The starting design is a 123-residue nanobody modelled against an archaeal PepSY domain-containing protein.

Target sequence: MEAEEALDKAIEFLEKRAGYYFHRLESISLKEGVWIIRFDVGIFAKEVVEVRIDDKTGRVIGFGKISRGA

Starting binder sequence: QVQLVESGGGLVQAGGSLRLSCAASGRTSSNRAIGWFRQAPGKERESVAAISWSGGSTHYADSVKGRFTISRDNSKNTVYLQMNSLKPEDTAVYYCAASLKSDSSSENYYLYWGQGTQVTVSS

Computed backbone of the complex, before any changes:
Amino acid sequence: MEAEEALDKAIEFLEKRAGYYFHRLESISLKEGVWIIRFDVGIFAKEVVEVRIDDKTGRVIGFGKISRGA
Amino acid sequence: QVQLVESGGGLVQAGGSLRLSCAASGRTSSNRAIGWFRQAPGKERESVAAISWSGGSTHYADSVKGRFTISRDNSKNTVYLQMNSLKPEDTAVYYCAASLKSDSSSENYYLYWGQGTQVTVSS
Repeated sequence: MEAEEALDKAIEFLEKRAGYYFHRLESISLKEGVWIIRFDVGIFAKEVVEVRIDDKTGRVIGFGKISRGA
Repeated sequence: QVQLVESGGGLVQAGGSLRLSCAASGRTSSNRAIGWFRQAPGKERESVAAISWSGGSTHYADSVKGRFTISRDNSKNTVYLQMNSLKPEDTAVYYCAASLKSDSSSENYYLYWGQGTQVTVSS
């Protein structure tokens, strides 16, 4: 699938399933058939979440926070 | 993965013209839009103009309509901003940026940014 299509699916997931209406694209890459898309969803401090999308099916196959303090 | 380099900035008298260039390199095949943004001291960065890749459709801020023209040269991966009838209010650092979305209106999806070029319009 195209990068724009994967991005649109990730945005839909963030807004409709995860409840993140405010988000800024941080990175996008395709590795071994999986789109790895990260967004900053923080308002006061940076908070990065990752959405993983299967390149073949367009389905979200993973979601999680990756910058919750150490 | 994408590098953007602005050029063509400088000092110009009010009423004058400048042409900015944005050269894109690296993995540019996923880009869907290129936009120009500007930030004056003490102000928030604002969208100036954008051009979509596939349809060549353009968008302009109201403050620059009729004076600025965005265009592209696909053979060189270069986008231009022709700035005519310049005003002191146009003084800012101008940035080009690349978006993965064809809808070029949201700054949130511009992932790659240039370093900026200074434009100063004297009265």

Residues are numbered sequentially along each chain, not by an antibody scheme. All structures here are computed, and each effect on binding is a model's judgement of the interface rather than a measurement.

The binder works mostly through CDR3. Its L100, K101 and S102 lie along a target helix bearing E4, L7 and D8, while its N108, Y109 and L111 follow the target's H23 and the strand beyond. From CDR1, R32 reaches the target's acidic N-terminal end. This design is the first template, and each step changes the best design so far.

Step 1 makes the changes R32I/S102Y/N108D. In the template, R32 forms salt bridges with target E2 and E4, S102 hydrogen bonds to E4, and N108 bonds to the backbone of H23 and L25. The predicted verdict is strongly destabilizing for binding. The model finds no reliable pose, and with several polar contacts altered together, no single change can be blamed.

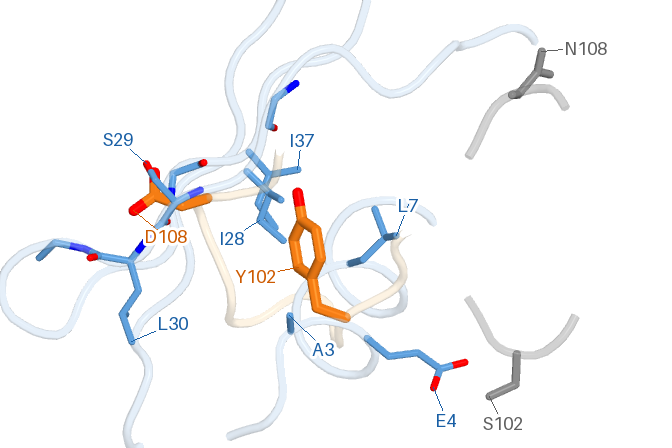
S102Y and N108D are laid onto the template's pose, with old side chains gray, new ones orange and target residues, including E4, L7 and I28, blue. In every panel, a dashed line is a polar contact in that particular model; some don't hold up in repeat predictions, and the text doesn't count them.

Step 2 tries L100V/S105W/N108Q. L100 rests against target L7 and I28, S105 has no lasting contact, and N108 leans on target R24 besides making its backbone bonds. Given these changes, the model expects improved binding, and the variant becomes the template. V100 keeps only L7, Q108 keeps the backbone bonds but leaves R24, and W105 finds no steady partner. Binder K101 now reaches target I11, and framework R45 no longer sits near the like-charged target R24. Better helix packing and less repulsion may explain the gain, which belongs to the changes as a group.

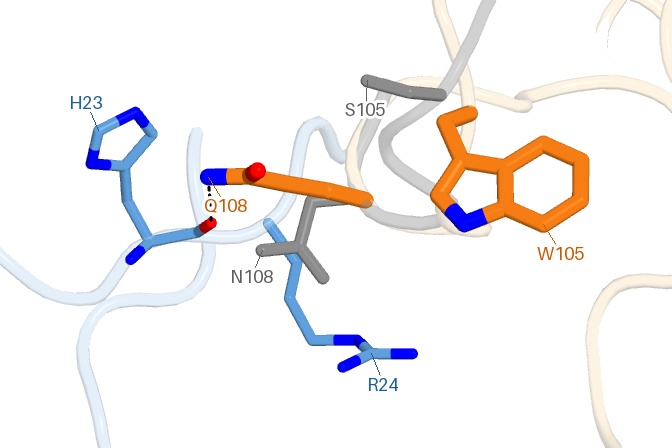
N108Q and S105W are shown with target H23 and R24.

Step 3 introduces K101P/S102T. K101 lies across target L7 and I11 and pairs with D8, while S102 bonds to E4. The likely effect is that predicted binding gets much weaker. No convincing complex emerges. Proline offers neither lysine's reach nor its charge and constrains the backbone, although the branched threonine may also contribute.

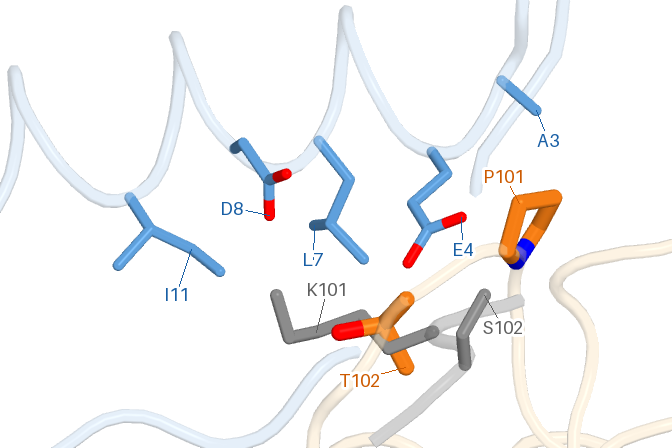
K101P and S102T are laid onto the template's pose beside target E4, L7, D8 and I11.

Step 4 combines S30N/V100F/D103N. S30 grazes target A3, V100 touches L7, and D103 has no steady partner. If these changes are introduced, binding is predicted to weaken sharply. F100 meets target A3 and I28 instead of L7, binder K101 loses L7, and binder Y109 loses its hydrogen bond to H23. The bulky ring may be displacing the loop, though this step cannot separate the changes.

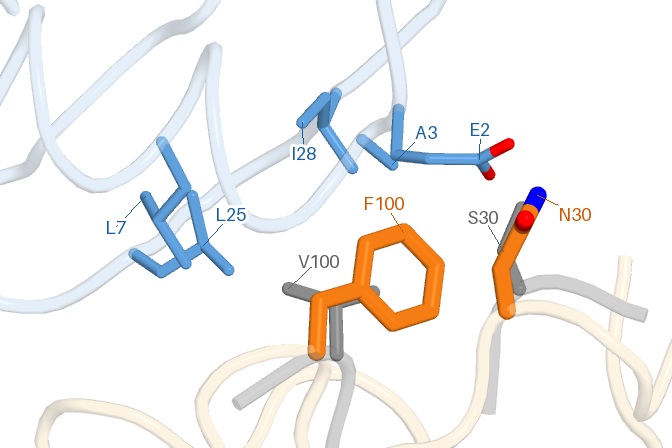
V100F and S30N are shown with target E2, A3, L7, L25 and I28.

Step 5 makes Q108E/Y109F. Q108 bonds to the target backbone at H23 and L25, and Y109 nestles against I11, H23 and L25 while hydrogen bonding to H23. When you put this pair into the binder, predicted affinity falls steeply. The pose becomes uncertain. Each change removes a side-chain hydrogen bond donor, which suggests that the bonds around target H23 matter.

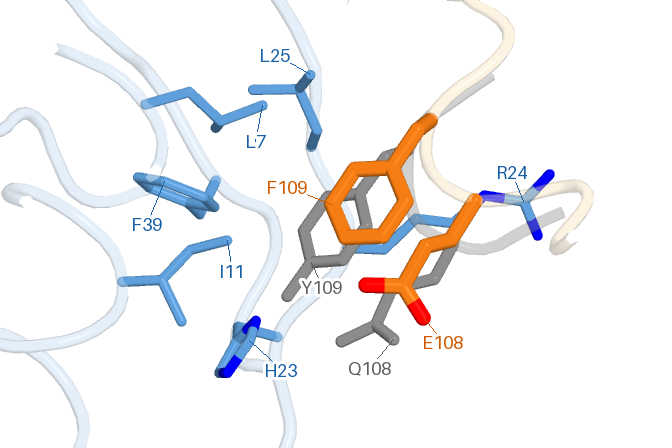
Y109F and Q108E are shown with target I11, H23, R24 and L25.

Step 6 tries S102Y/Y109V/L111I. S102 bonds to target E4, Y109 sits between helix and strand, and L111 covers target L25, E26 and S27. The computed verdict is severely destabilizing for binding. The model cannot place the binder with confidence, perhaps because its contacts with helix and strand are disturbed at once.

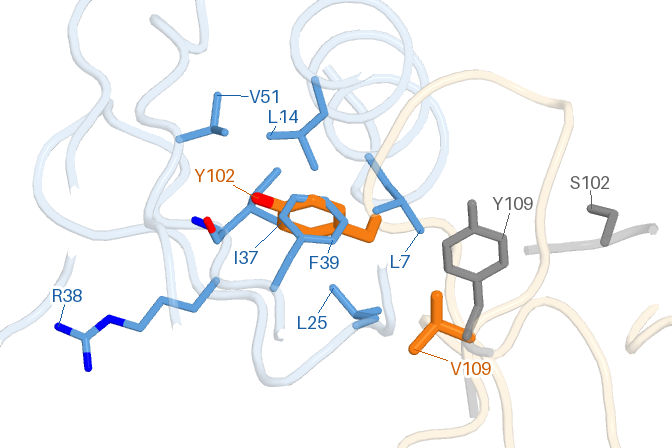
S102Y and Y109V are laid onto the template's pose, with target residues including L7, L25 and F39.

Step 7 introduces R32V/Y109E, replacing the arginine paired with target E2 and E4 and the tyrosine beside I11 and H23. Given these changes, the model expects greatly diminished binding. No dependable pose results. Both changes make the binder more negative against an acidic target, and glutamate is probably a poor fit for the tyrosine's largely nonpolar surroundings.

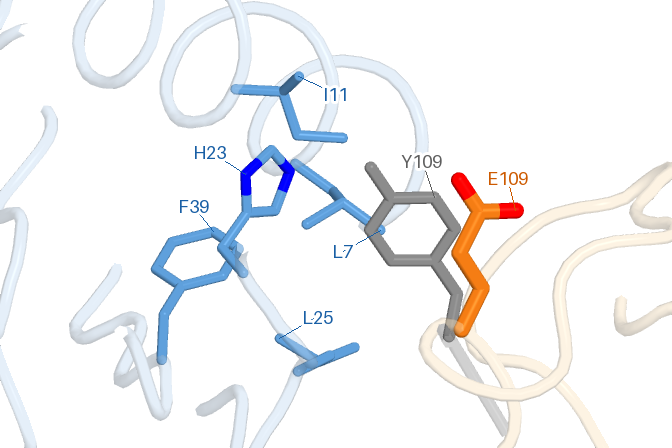
Y109E is laid onto the template's pose among target L7, I11, H23, L25 and F39.

Step 8 makes Y109F alone, removing the hydroxyl from the ring that bonds to target H23. The likely effect is that modelled binding gets much weaker. F109 still touches target I11 and L25 and adds L7, but it loses H23, and binder K101 slips off I11. The hydroxyl therefore appears to position the ring in a way that nonpolar packing cannot. Its loss could be enough to explain step 5.

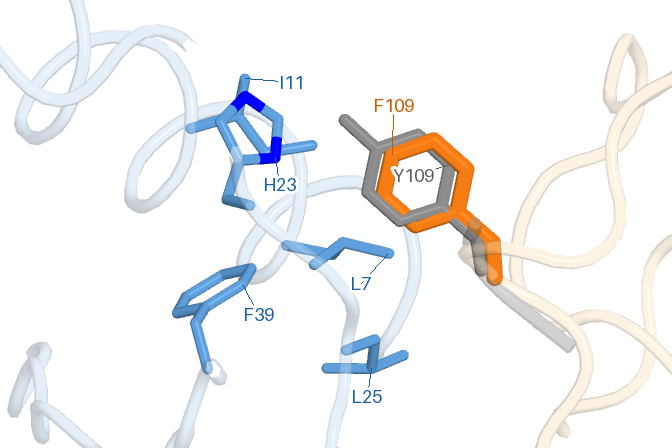
Y109F is shown among target L7, I11, H23, L25 and F39.

Step 9 tries S30N, at a CDR1 position that only brushes target A3. If this change is introduced, binding is expected to stay about the same, so the template keeps serine. The longer asparagine does settle against A3, but that contact seems worth little by itself.

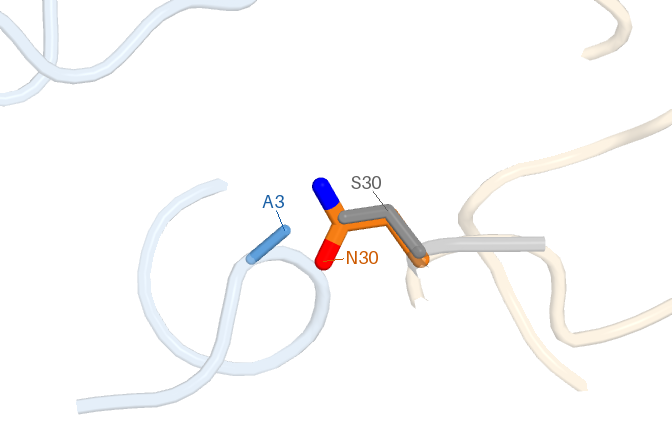
S30N is shown beside target A3.

Step 10 introduces V100F, where valine rests on target L7. When you put this change into the binder, predicted affinity drops sharply. The model no longer settles on a pose. There is probably too little room for a ring here, which also makes V100F the leading suspect in step 4.

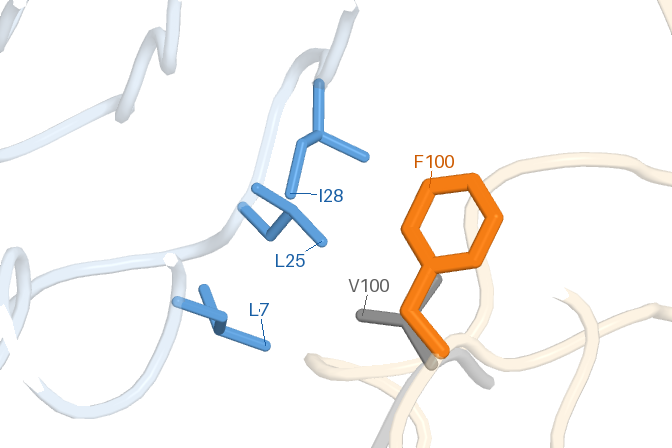
V100F is shown with target L7, L25 and I28.

Step 11 combines K101L/Q108N. K101 spans target L7, I11 and D8, and Q108 holds the backbone of H23 and L25. The predicted verdict is heavily destabilizing for binding. The binder's placement is unresolved. Asparagine at 108 made those backbone bonds in the starting design, so suspicion falls more on leucine, which cannot form the salt bridge to D8, but neither change is isolated.

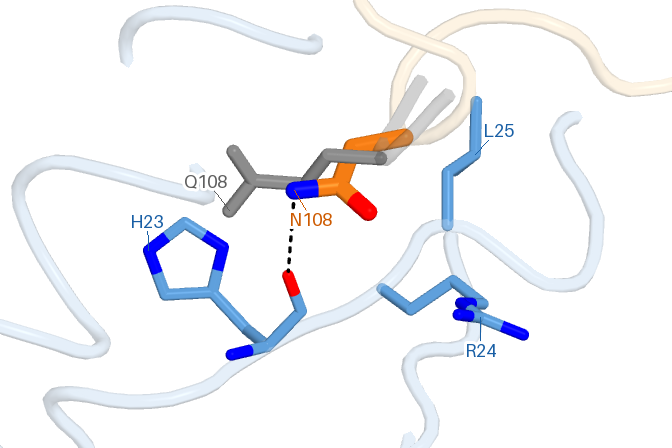
Q108N is shown with target H23, R24 and L25.

Step 12 makes S102D/E107V/Y109K. S102 bonds to target E4, E107 has no regular contact, and Y109 bonds to H23. Given these changes, the model expects far poorer binding. It offers no trustworthy pose. Plausibly, aspartate repels E4 and lysine cannot replace the tyrosine's ring and hydroxyl.

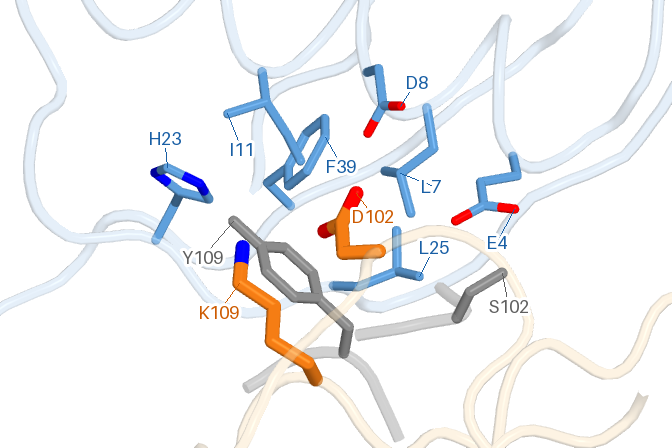
Y109K and S102D are laid onto the template's pose near target E4, D8, I11 and H23.

Step 13 tries R32L/S102N. Both old residues engage target E4, and R32 also pairs with E2. The likely effect is that computed binding gets far weaker. No well-defined complex forms in the model. Leucine cannot complement the glutamates, and asparagine may not reproduce serine's short hydrogen-bonding reach.

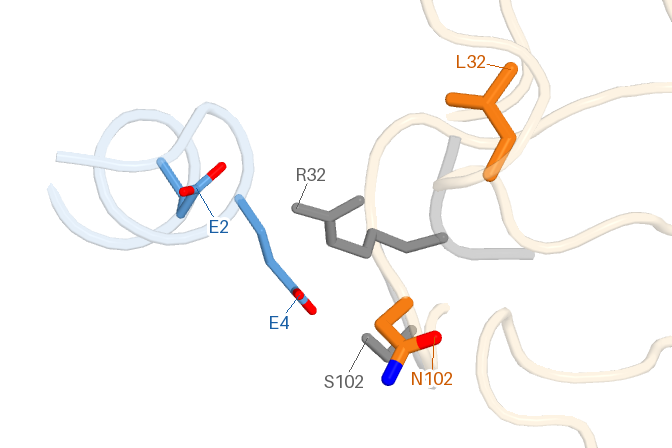
R32L and S102N are laid onto the template's pose beside target E2 and E4.

Step 14 introduces R32Y/V100L/Q108N. R32 pairs with target E2 and E4, V100 touches L7, and Q108 bonds to H23 and L25. If these changes are made, binding is predicted to weaken greatly. Y32 has no lasting contact, L100 touches target I28 instead of L7, and N108 keeps the backbone bonds and regains R24. The lost salt bridges are a likely cause, although partly reversing step 2 may add to the cost.

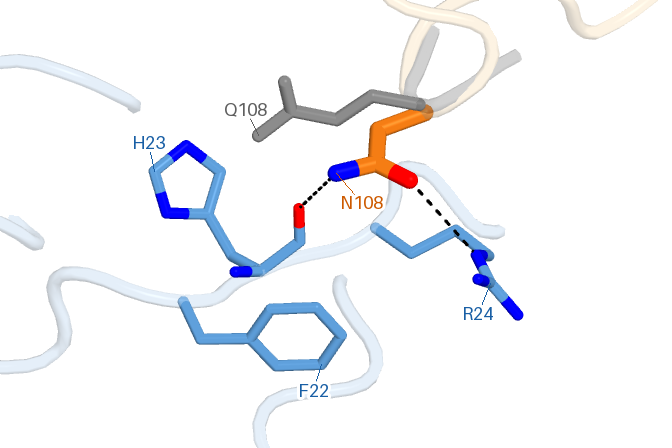
Q108N is shown with target F22, H23 and R24.

Step 15 combines S30N/E107D. S30 skims target A3, and E107 has no steady partner. When you put this pair into the binder, predicted affinity rises, and the variant becomes the template. N30 rests against A3, and D107 forms a salt bridge with target R24. Because S30N alone was neutral, the gain probably comes from E107D or from the combination. The shorter acid may hold its charge in a better place for the arginine.

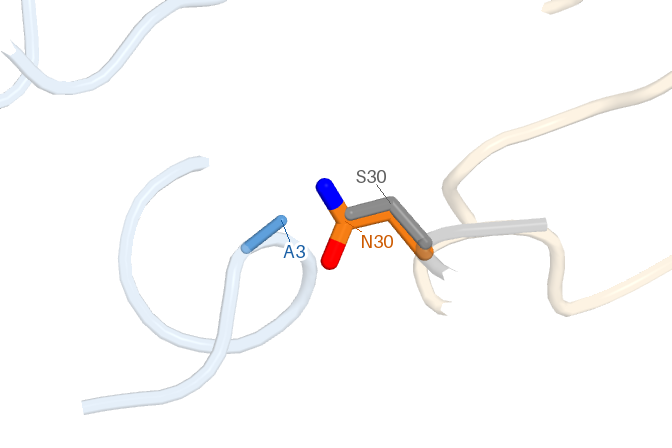
S30N is shown next to target A3.

Step 16 makes I34M, at a CDR1 position with no sustained target contact. The predicted verdict is stabilizing for binding, and the change joins the template. M34 has no steady contact either, so the contacts do not explain the gain. An indirect effect on how the loops are supported is possible.

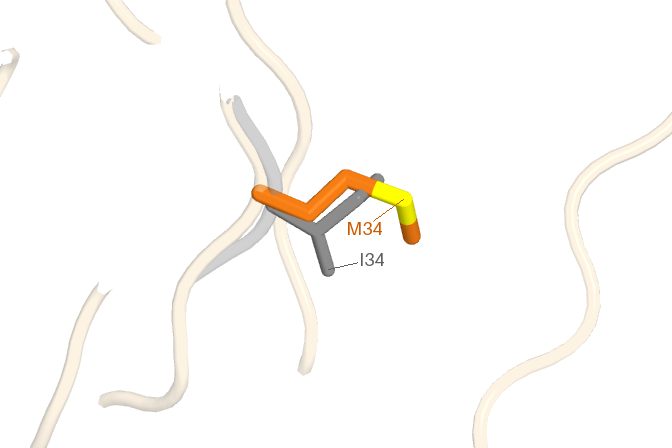
I34M is shown, with no target residue close enough to be drawn.

Step 17 tries Q108V, where glutamine bonds to the target backbone at H23 and L25. Given this change, the model expects greatly diminished binding. The pose is no longer reliable. Valine could in principle keep the backbone pairing with L25, so the missing side-chain amide is the likely cause, perhaps along with crowding from valine's branch.

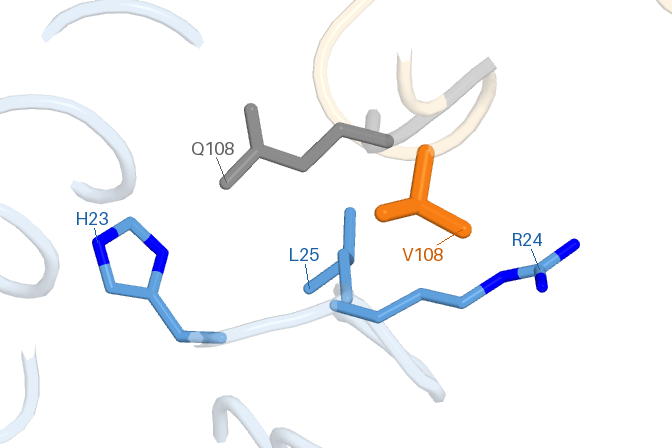
Q108V is shown with target H23, R24 and L25.

The best design is the template from step 16. It carries S30N/I34M/L100V/S105W/E107D/N108Q, has a confidently modelled interface, and is predicted to bind far better than the starting design.

Final binder sequence: QVQLVESGGGLVQAGGSLRLSCAASGRTSNNRAMGWFRQAPGKERESVAAISWSGGSTHYADSVKGRFTISRDNSKNTVYLQMNSLKPEDTAVYYCAASVKSDSWSDQYYLYWGQGTQVTVSS

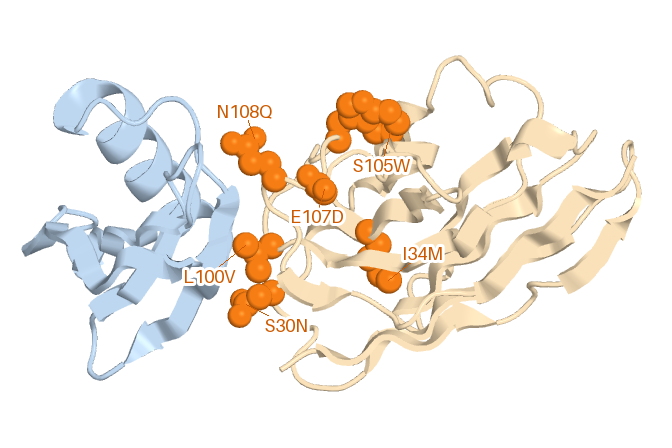
The final complex is shown with the target pale blue, the binder pale orange and side chains that differ from the start as orange spheres.

Against this target, the predictions favor a binder that holds both the helix and the neighboring strand. On the helix side, they favor positive charges at binder R32 and K101, facing target E2, E4 and D8, with the lysine's long chain covering L7 and I11 and a small hydroxyl at binder S102 bonding to E4. Those positions were changed only alongside others, so their individual roles remain inferences.

On the strand side, single changes give firmer support for an amide at binder position 108 and tyrosine at 109, both bonding to target H23. Binder L111 covers the strand, and a short acid at 107 pairs with target R24. Methionine is favored at binder position 34, without an evident contact, and a compact nonpolar residue suits 100. The predictions argue against a bulky ring at 100, against removing the hydrogen-bonding groups at 108 or 109, and against trading the charged and polar contacts along the helix for hydrophobic ones.